The target is a bacterial TusA family sulfurtransferase: MKHDYEIDTFGLSCPVPIMKVAEEFKNIPEGSVLKVVASDEGIVEDLKSYCKKTNHEFLSYEISLPEYIVYVKK

The starting binder is an antibody Fv: VH: QVQLVQSGAEVKKPGASVKVSCKASGYTFTRSPINWMRQAPGQGLEWMGWIIPKNGGTTYADKFQGRVTFTLDTSISTAYMELSRLRSDDTAVYYCARPRSDGSTVALGKWGQGTLVTVSS VL: DVVMTQSPLSLPVTLGQPASISCRSSQSLLVSQGFSFLHWYLQKPGQSPQLLIYLGRLQAWGVPDRFSGSGSGTDFTLKISRVEAEDVGVYYCMQSLQLPFTFGQGTKLEIK

Co-folded model of the target and the binder:
Amino acid sequence: MKHDYEIDTFGLSCPVPIMKVAEEFKNIPEGSVLKVVASDEGIVEDLKSYCKKTNHEFLSYEISLPEYIVYVKK
Amino acid sequence: QVQLVQSGAEVKKPGASVKVSCKASGYTFTRSPINWMRQAPGQGLEWMGWIIPKNGGTTYADKFQGRVTFTLDTSISTAYMELSRLRSDDTAVYYCARPRSDGSTVALGKWGQGTLVTVSS
Amino acid sequence: DVVMTQSPLSLPVTLGQPASISCRSSQSLLVSQGFSFLHWYLQKPGQSPQLLIYLGRLQAWGVPDRFSGSGSGTDFTLKISRVEAEDVGVYYCMQSLQLPFTFGQGTKLEIK
């Protein structure tokens, strides 16, 4: 999926990946697509819940073990 | 799907020991700690400690230190809790649980069904 | 140890009305970015506890939208916008900032 920014949270466990997403969203423009690379199995549900709570957009995800890749829009 | 299935109810006399099992399935057993809690009848939840399957490291809440032992059999993805020198106030439902994800400081997302241990003379 | 204090301990509610449960910790549970190491569980009659809300505000999988968590630092609230019969049980908050993990005393929600 096309994206504007990417963060790598591989090897990190909850809540660190979602905290990094929240921090990155402060530093990127509204409407940006962020690619999140993670190894934490909970990241997909975490980001769905986070986007719902914060009115951001959960776009899609891919699972290619050991990686979870999630696309979210600010 | 992740499951934690515990051993059946036990009735014990004071001074005895009990060993409760917790069989995990649906995930890589070594990726998450197994937490143990108990709940006395009509009472709240109490954390007893945890065991980390990756290295066998344990932490026990101070109240149980010296009476409780957590062990593992990784070949069958099973954790055990043994409580010794039982007293009547050890009567409770005992639960195993794992975090919802790999982090050890996250919410306990999956719980076993509970094991009633009754201690009576 | 972090002391968790819930109020009320007993909560009779009329079906379809809102409900609110408070949890206070003896020290800050704030992590970063508005997340706190504070989680909410529901224990329905005869069942194991089930996770409702984690990190102060995130809904666990399958939890209805009528459940929400808010608060920060030391003061947290679980809200049910419209109580349904299936919501009966005991609600617990839990902190996971430091060992030992500790629970609130529980709030028993009943339909009156």
């Amino acid at each position: 999926m096309k994206h504007d920014y990417e963060i790598d949270t591989f090897g990190l466990s909850c809540p660190v990946p979602i905290m990094k997403v929240a921090e990155e969203f402060k530093n990127i423009p509204e409407g940006s697509v962020l690619k999140v690379v993670a190894s934490d199995e909970g990241i997909v549900e975490d980001l769905k819940s986070y986007c719902k709570k914060t009115n951001h957009e959960f776009l899609s995800y891919e699972i290619s073990l050991p990686e979870y890749i999630v696309y979210v829009k600010k | 799907q992740v499951q934690l299935v515990q051993s059946g109810a036990e009735v014990k006399k004071p001074g005895a020991s009990v060993k409760v099992s917790c069989k995990a399935s649906g995930y890589t057993f070594t990726r998450s700690p197994i937490n143990w809690m108990r709940q006395a009848p009509g009472q709240g939840l109490e954390w007893m400690g945890w065991i980390i399957p990756k290295n066998g490291g344990t932490t026990y809440a101070d109240k149980f230190q010296g009476r409780v032992t957590f062990t593992l059999d990784t070949s069958i993805s099973t954790a055990y809790m043994e409580l010794s020198r039982l007293r009547s106030d050890d009567t409770a439902v005992y639960y195993c649980a794992r975090p919802r994800s790999d982090g050890s400081t996250v919410a306990l997302g999956k719980w076993g069904q509970g094991t009633l241990v009754t201690v009576s003379s | 140890d972090v002391v968790m204090t819930q109020s009320p301990l007993s909560l009779p509610v009329t079906l379809g009305q809102p409900a609110s449960i408070s949890c206070r910790s003896s020290q800050s549970l704030l992590v970063s970015q508005g997340f706190s190491f504070l989680h909410w569980y529901l224990q329905k009659p005869g069942q194991s506890p089930q996770l409702l809300i984690y990190l102060g505000r995130l809904q666990a999988w399958g939890v209805p939208d009528r459940f929400s968590g808010s608060g920060s630092g030391t003061d947290f609230t679980l809200k049910i916008s419209r109580v349904e019969a299936e919501d009966v049980g005991v609600y617990y908050c839990m902190q996971s900032l430091q060992l030992p993990f500790t629970f609130g005393q529980g709030t028993k929600l009943e339909i009156k």

Binder residues are marked HC (heavy chain) or LC (light chain) and numbered sequentially along each chain; unmarked residues are the target's. All structures and binding outcomes are computed, and none has been tested experimentally.

The site has an acidic region (Asp40, Glu41, Glu45, Asp46), a largely nonpolar patch (Cys14, Pro15, Ile18, Met19, Ala22, Tyr50) and a basic edge (Lys52, Lys53). Initially, CDR-H3 meets the acids through HC Arg98 and HC Arg100, CDR-L1 covers much of the nonpolar patch, and CDR-L2 and nearby framework residues follow the helix from Glu45 to Lys53.

## Variant 1: HC 102, LC 33

With glycine in place of HC Asp102 and proline in place of LC Gln33, predicted binding goes up. The aspartate lies near the like charges of Asp40 and Glu41, so glycine plausibly relieves repulsion. Proline only grazes Lys26, giving up glutamine's hydrogen bond to it and its packing against Ala22 and Glu23. LC Phe35 gains Ala22, while LC Ser32 loses Met19. Neither change is tested alone, and both pass into the parent, the best design so far.

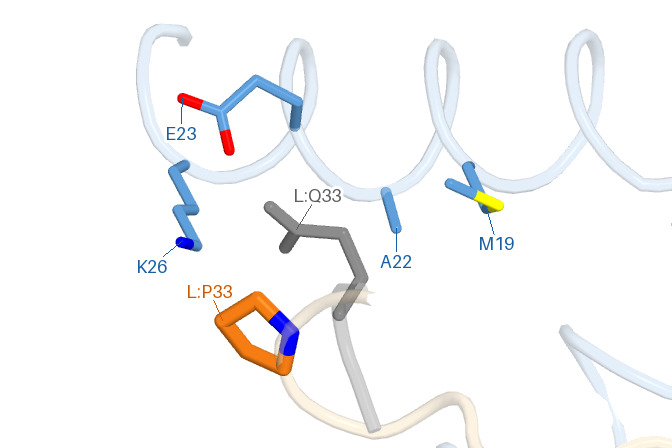
Proline (orange) in place of LC Gln33 (gray), with target residues Met19, Ala22, Glu23 and Lys26 (blue). These views use one predicted model apiece and draw its polar contacts as dashes; only those that persist from model to model count as bonds in the text.

## Variant 2: HC 101, HC 103

With lysine in place of HC Ser101 and histidine in place of HC Gly103, the binder likely ranks far below the parent. The serine lightly touches Cys14, Asp40 and Gly42, and the glycine brushes Ser13. Larger residues may crowd this loop, but no reliable bound structure emerges to show it. The parent stays.

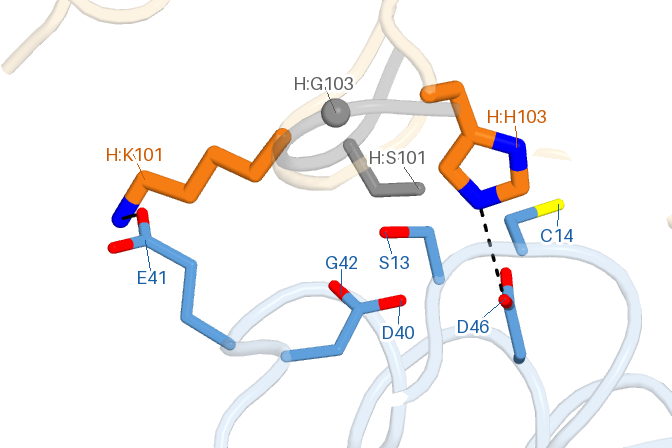
Lysine in place of HC Ser101 and histidine in place of HC Gly103, with Ser13, Cys14 and Asp40.

## Variant 3: HC 103, LC 37

Once the sequence has histidine in place of HC Gly103 and tyrosine in place of LC Phe37, predicted affinity is about unchanged. Histidine brushes Ser13 as glycine does, tyrosine keeps a ring against Pro15, and LC Ser32 regains Met19. Neither change is kept. Histidine's tolerance here suggests that the lysine, or the pairing, accounts for variant 2.

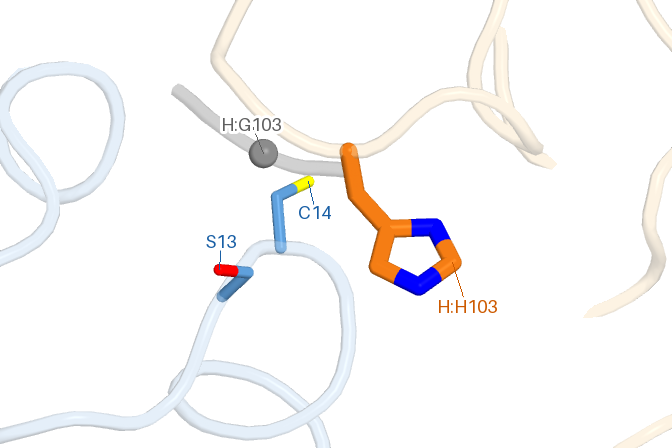
Histidine in place of HC Gly103, with Ser13 and Cys14.

## Variant 4: HC 98, HC 102, LC 35

Phenylalanine in place of HC Arg98, with arginine in place of both HC Gly102 and LC Phe35, likely makes a far poorer binder. The variant cannot be placed on the target with confidence and is dropped. In the parent, HC Arg98 just reaches Glu41, while LC Phe35 nestles among Ile18, Met19, Ala22 and Tyr50. A charge probably suits that nonpolar surface badly, though any of the changes could contribute.

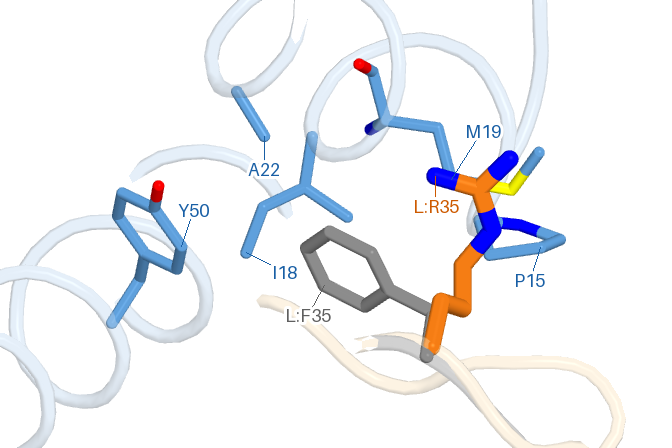
Arginine in place of LC Phe35, laid onto the parent's pose, with Ile18, Met19, Ala22 and Tyr50.

## Variant 5: HC 98, HC 104

If the binder takes glutamine in place of HC Arg98 and valine in place of HC Ser104, binding is expected to go down. Glutamine removes a positive charge near Glu41, and valine puts a branched group where a small hydroxyl side chain rests against Cys14. Either could matter, but the new contacts are uncertain. The parent is retained.

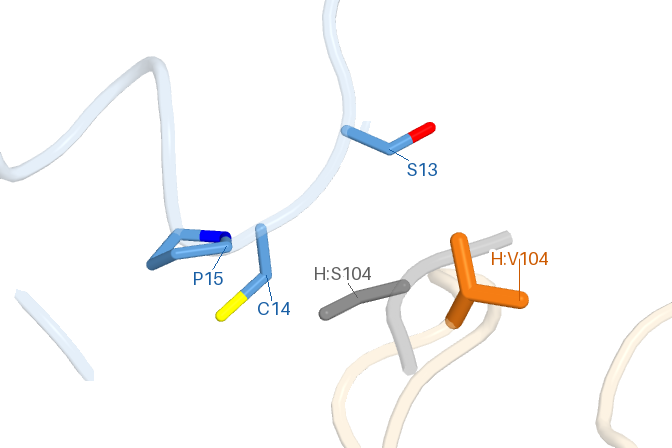
Valine in place of HC Ser104, with Ser13, Cys14 and Pro15.

## Variant 6: LC 57

With phenylalanine in place of LC Arg57, the binder likely ranks far above the parent. Arginine lies against the similarly charged Lys53, whereas phenylalanine contacts both Lys53 and Tyr50. The ring presumably removes repulsion while fitting against the tyrosine and the lysine's hydrocarbon stem. LC Gln59 also settles against Lys53, although the LC Gly69 backbone loses its hydrogen bond to that residue. This variant becomes the parent.

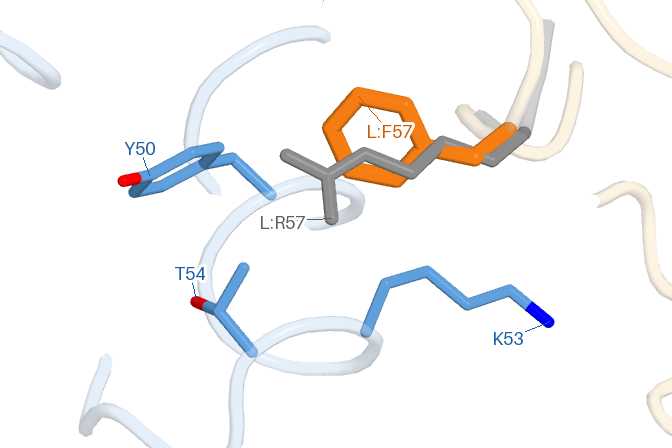
Phenylalanine in place of LC Arg57, with Tyr50, Lys53 and Thr54.

## Variant 7: LC 37

Once leucine stands in place of LC Phe37, modelled affinity is much the same. Leucine only skims Pro15, which the ring covers, and HC Val106 also loses its packing there. An aromatic residue thus seems dispensable at LC 37. The parent stays.

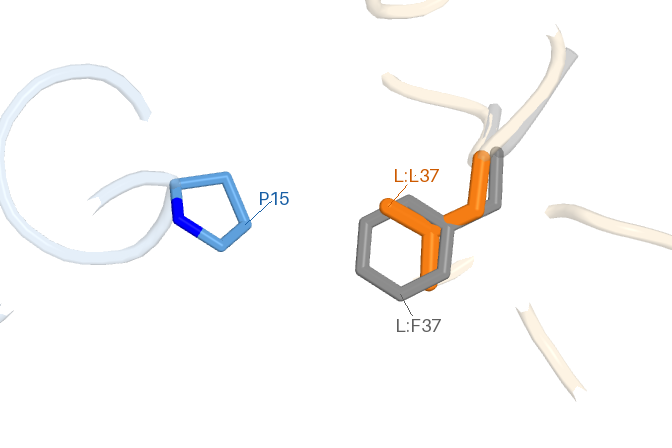
Leucine in place of LC Phe37, with Pro15.

## Variant 8: HC 52, LC 37, LC 101

Asparagine in place of HC Ile52, leucine in place of LC Phe37 and histidine in place of LC Phe101 leave the binder likely on par with the parent. Neither HC 52 nor LC 101 consistently touches the target, before or after, and leucine again loosens the Pro15 contact. The variant is not adopted.

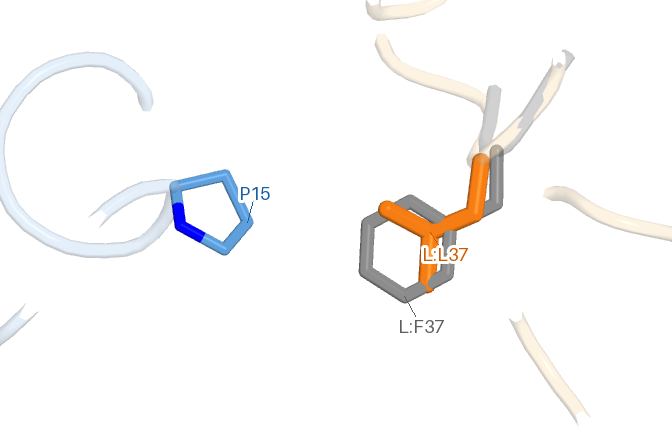
Leucine in place of LC Phe37, shown with Pro15.

## Variant 9: HC 106, LC 37, LC 101

If the binder carries threonine in place of HC Val106, leucine in place of LC Phe37 and histidine in place of LC Phe101, predicted binding goes up. Threonine touches Cys14 and Pro15 more lightly than valine, leucine skims Pro15, and histidine makes no steady contact, so the contacts do not explain the gain. Comparison with variant 8 points toward threonine, although that variant also differs at HC 52. All three changes carry forward.

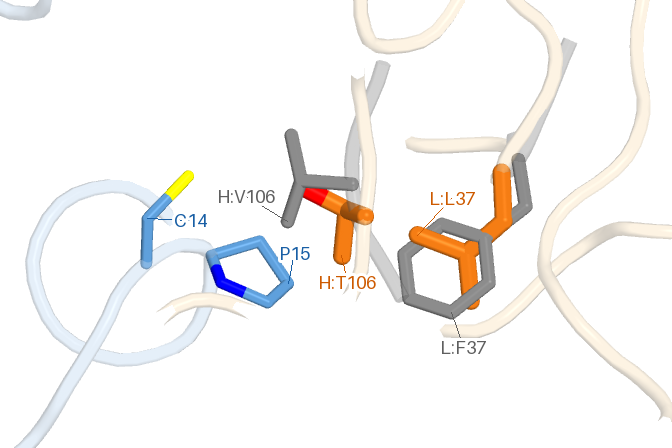
Threonine in place of HC Val106 and leucine in place of LC Phe37, with Cys14 and Pro15.

## Variant 10: HC 106, LC 32, LC 54

With valine in place of HC Thr106, asparagine in place of LC Ser32 and arginine in place of LC Tyr54, the binder likely ranks far below the parent. In the parent, the threonine grazes Cys14 and Pro15, the serine rests on Met19, and the tyrosine both lies against Asp46 and hydrogen-bonds to it. Arginine complements that acid in charge but may not reproduce the ring's fit. Without a dependable pose the cause stays open, and nothing is kept.

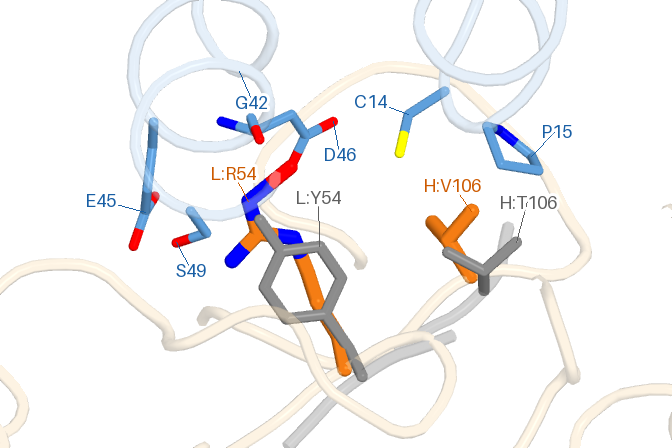
Arginine in place of LC Tyr54 and valine in place of HC Thr106, with Cys14, Pro15 and Asp46.

## Variant 11: HC 101, LC 54, LC 57

Once the sequence has glycine in place of HC Ser101, tryptophan in place of LC Tyr54 and asparagine in place of LC Phe57, predicted affinity is far lower. The changes remove the hydroxyls of residues that hydrogen-bond to Asp40 and Asp46, along with the ring against Tyr50 and Lys53. Each loss could be costly, but the bound arrangement is unresolved. The parent stands.

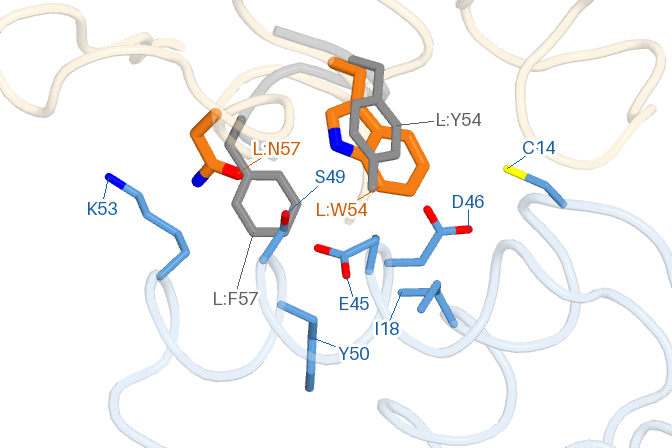
Tryptophan in place of LC Tyr54 and asparagine in place of LC Phe57, with Asp46, Tyr50 and Lys53.

## Variant 12: HC 100, LC 54, LC 58

Lysine in place of HC Arg100, arginine in place of LC Tyr54 and valine in place of LC Leu58 likely give a far poorer binder. It has no trustworthy pose and is discarded. Both the parent's salt bridge from HC Arg100 and its hydrogen bond from LC Tyr54 go to Asp46, while the leucine covers Ser49 and Tyr50. Every variant replacing LC Tyr54 fares badly, which suggests that the tyrosine matters, although none isolates it.

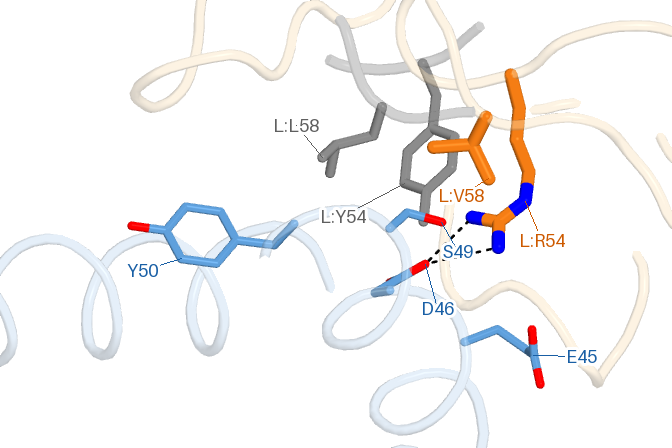
Arginine in place of LC Tyr54 and valine in place of LC Leu58, with Asp46, Ser49 and Tyr50.

## Variant 13: LC 37, LC 58

If aspartate goes in place of LC Leu37 and glycine in place of LC Leu58, computed binding falls sharply. Aspartate loses the light touch on Pro15, and glycine leaves Tyr50 and scarcely reaches Ser49. LC Trp61 trades packing against Glu45 for a backbone hydrogen bond. Lost nonpolar coverage at either changed position may be responsible. Neither change is kept.

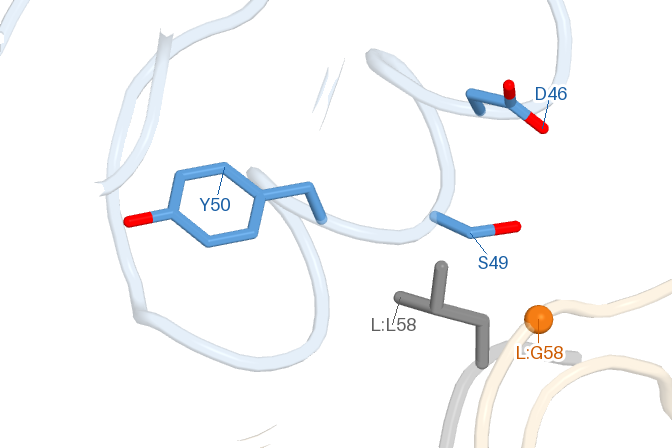
Glycine in place of LC Leu58, with Asp46, Ser49 and Tyr50.

## Variant 14: LC 32

With tryptophan in place of LC Ser32, the binder likely ranks below the parent. Tryptophan keeps serine's contact with Met19, hydrogen-bonds to its backbone and extends to Glu23. These added contacts do not explain the decline, though the bulky ring may be awkward to accommodate. Serine stays.

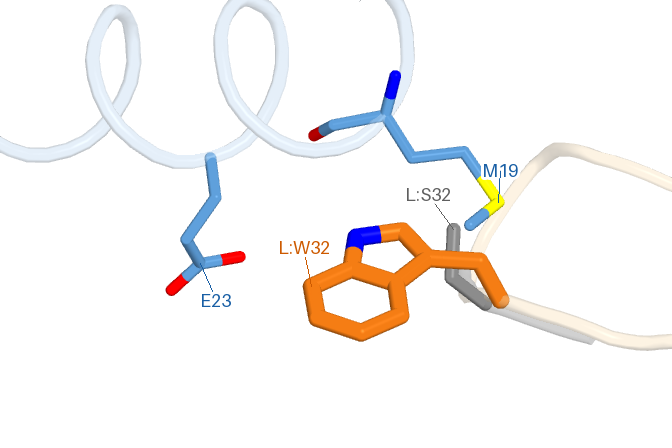
Tryptophan in place of LC Ser32, with Met19 and Glu23.

## Variant 15: LC 57, LC 59

Once the binder has methionine in place of LC Phe57 and glutamate in place of LC Gln59, expected affinity is lower. Methionine keeps Lys53 but loses Tyr50. Glutamate preserves the backbone hydrogen bond to Ser49 and exchanges packing against Lys53 for a salt bridge with Lys52. The charge pair apparently does not repay the lost packing, and the parent stays.

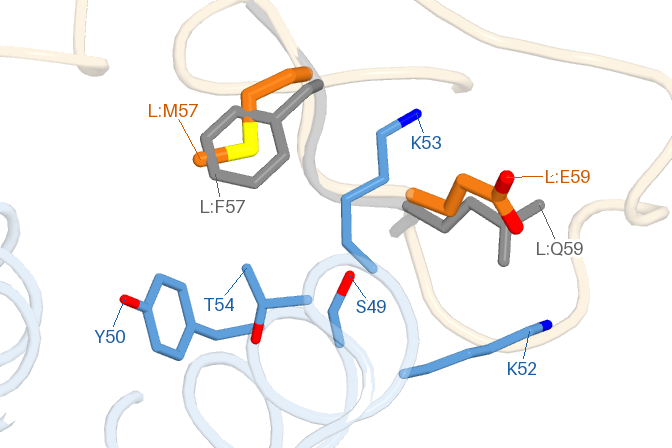
Methionine in place of LC Phe57 and glutamate in place of LC Gln59, with Ser49, Tyr50, Lys52 and Lys53.

## The resulting design

Variant 9 is the best overall, with a confidently modelled interface and far better predicted binding than the start. It carries HC Gly102, HC Thr106, LC Pro33, LC Leu37, LC Phe57 and LC His101.

Its sequence is: VH: QVQLVQSGAEVKKPGASVKVSCKASGYTFTRSPINWMRQAPGQGLEWMGWIIPKNGGTTYADKFQGRVTFTLDTSISTAYMELSRLRSDDTAVYYCARPRSGGSTTALGKWGQGTLVTVSS VL: DVVMTQSPLSLPVTLGQPASISCRSSQSLLVSPGFSLLHWYLQKPGQSPQLLIYLGFLQAWGVPDRFSGSGSGTDFTLKISRVEAEDVGVYYCMQSLQLPHTFGQGTKLEIK

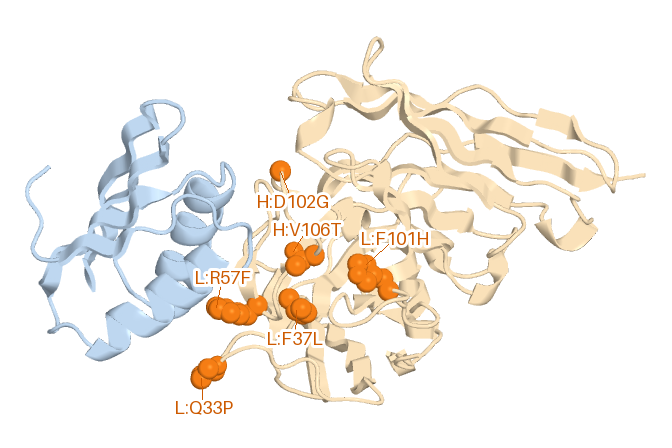
The final complex, with the target pale blue, the binder pale orange and side chains that differ from the start as orange spheres.

At the acidic region, the predictions favor positive charges and hydroxyl groups in particular places. HC Arg98 pairs with Glu41 and HC Arg100 with Asp46, while HC Ser101 hydrogen-bonds to Asp40, LC Tyr54 to Asp46, and nearby HC Ser104 to the Cys14 backbone. HC 102 is small and uncharged. Support for these choices comes from contacts and combined changes.

Along the helices, the predictions favor aromatic or aliphatic side chains: LC Phe35 on the Ile18 and Met19 patch, LC Leu58 on Ser49 and Tyr50, and LC Phe57 on Tyr50 and Lys53, the clearest gain from a single change. LC Gln59, LC Trp61 and LC Asp65 complete the interface at Ser49, Glu45 and Lys52, respectively.

The predictions disfavor arginine at LC 57 and tryptophan at LC 32. Less directly, they argue against charge on the nonpolar patch, an acid at HC 102, lysine at HC 101, replacing LC Tyr54 and shortening LC Leu58.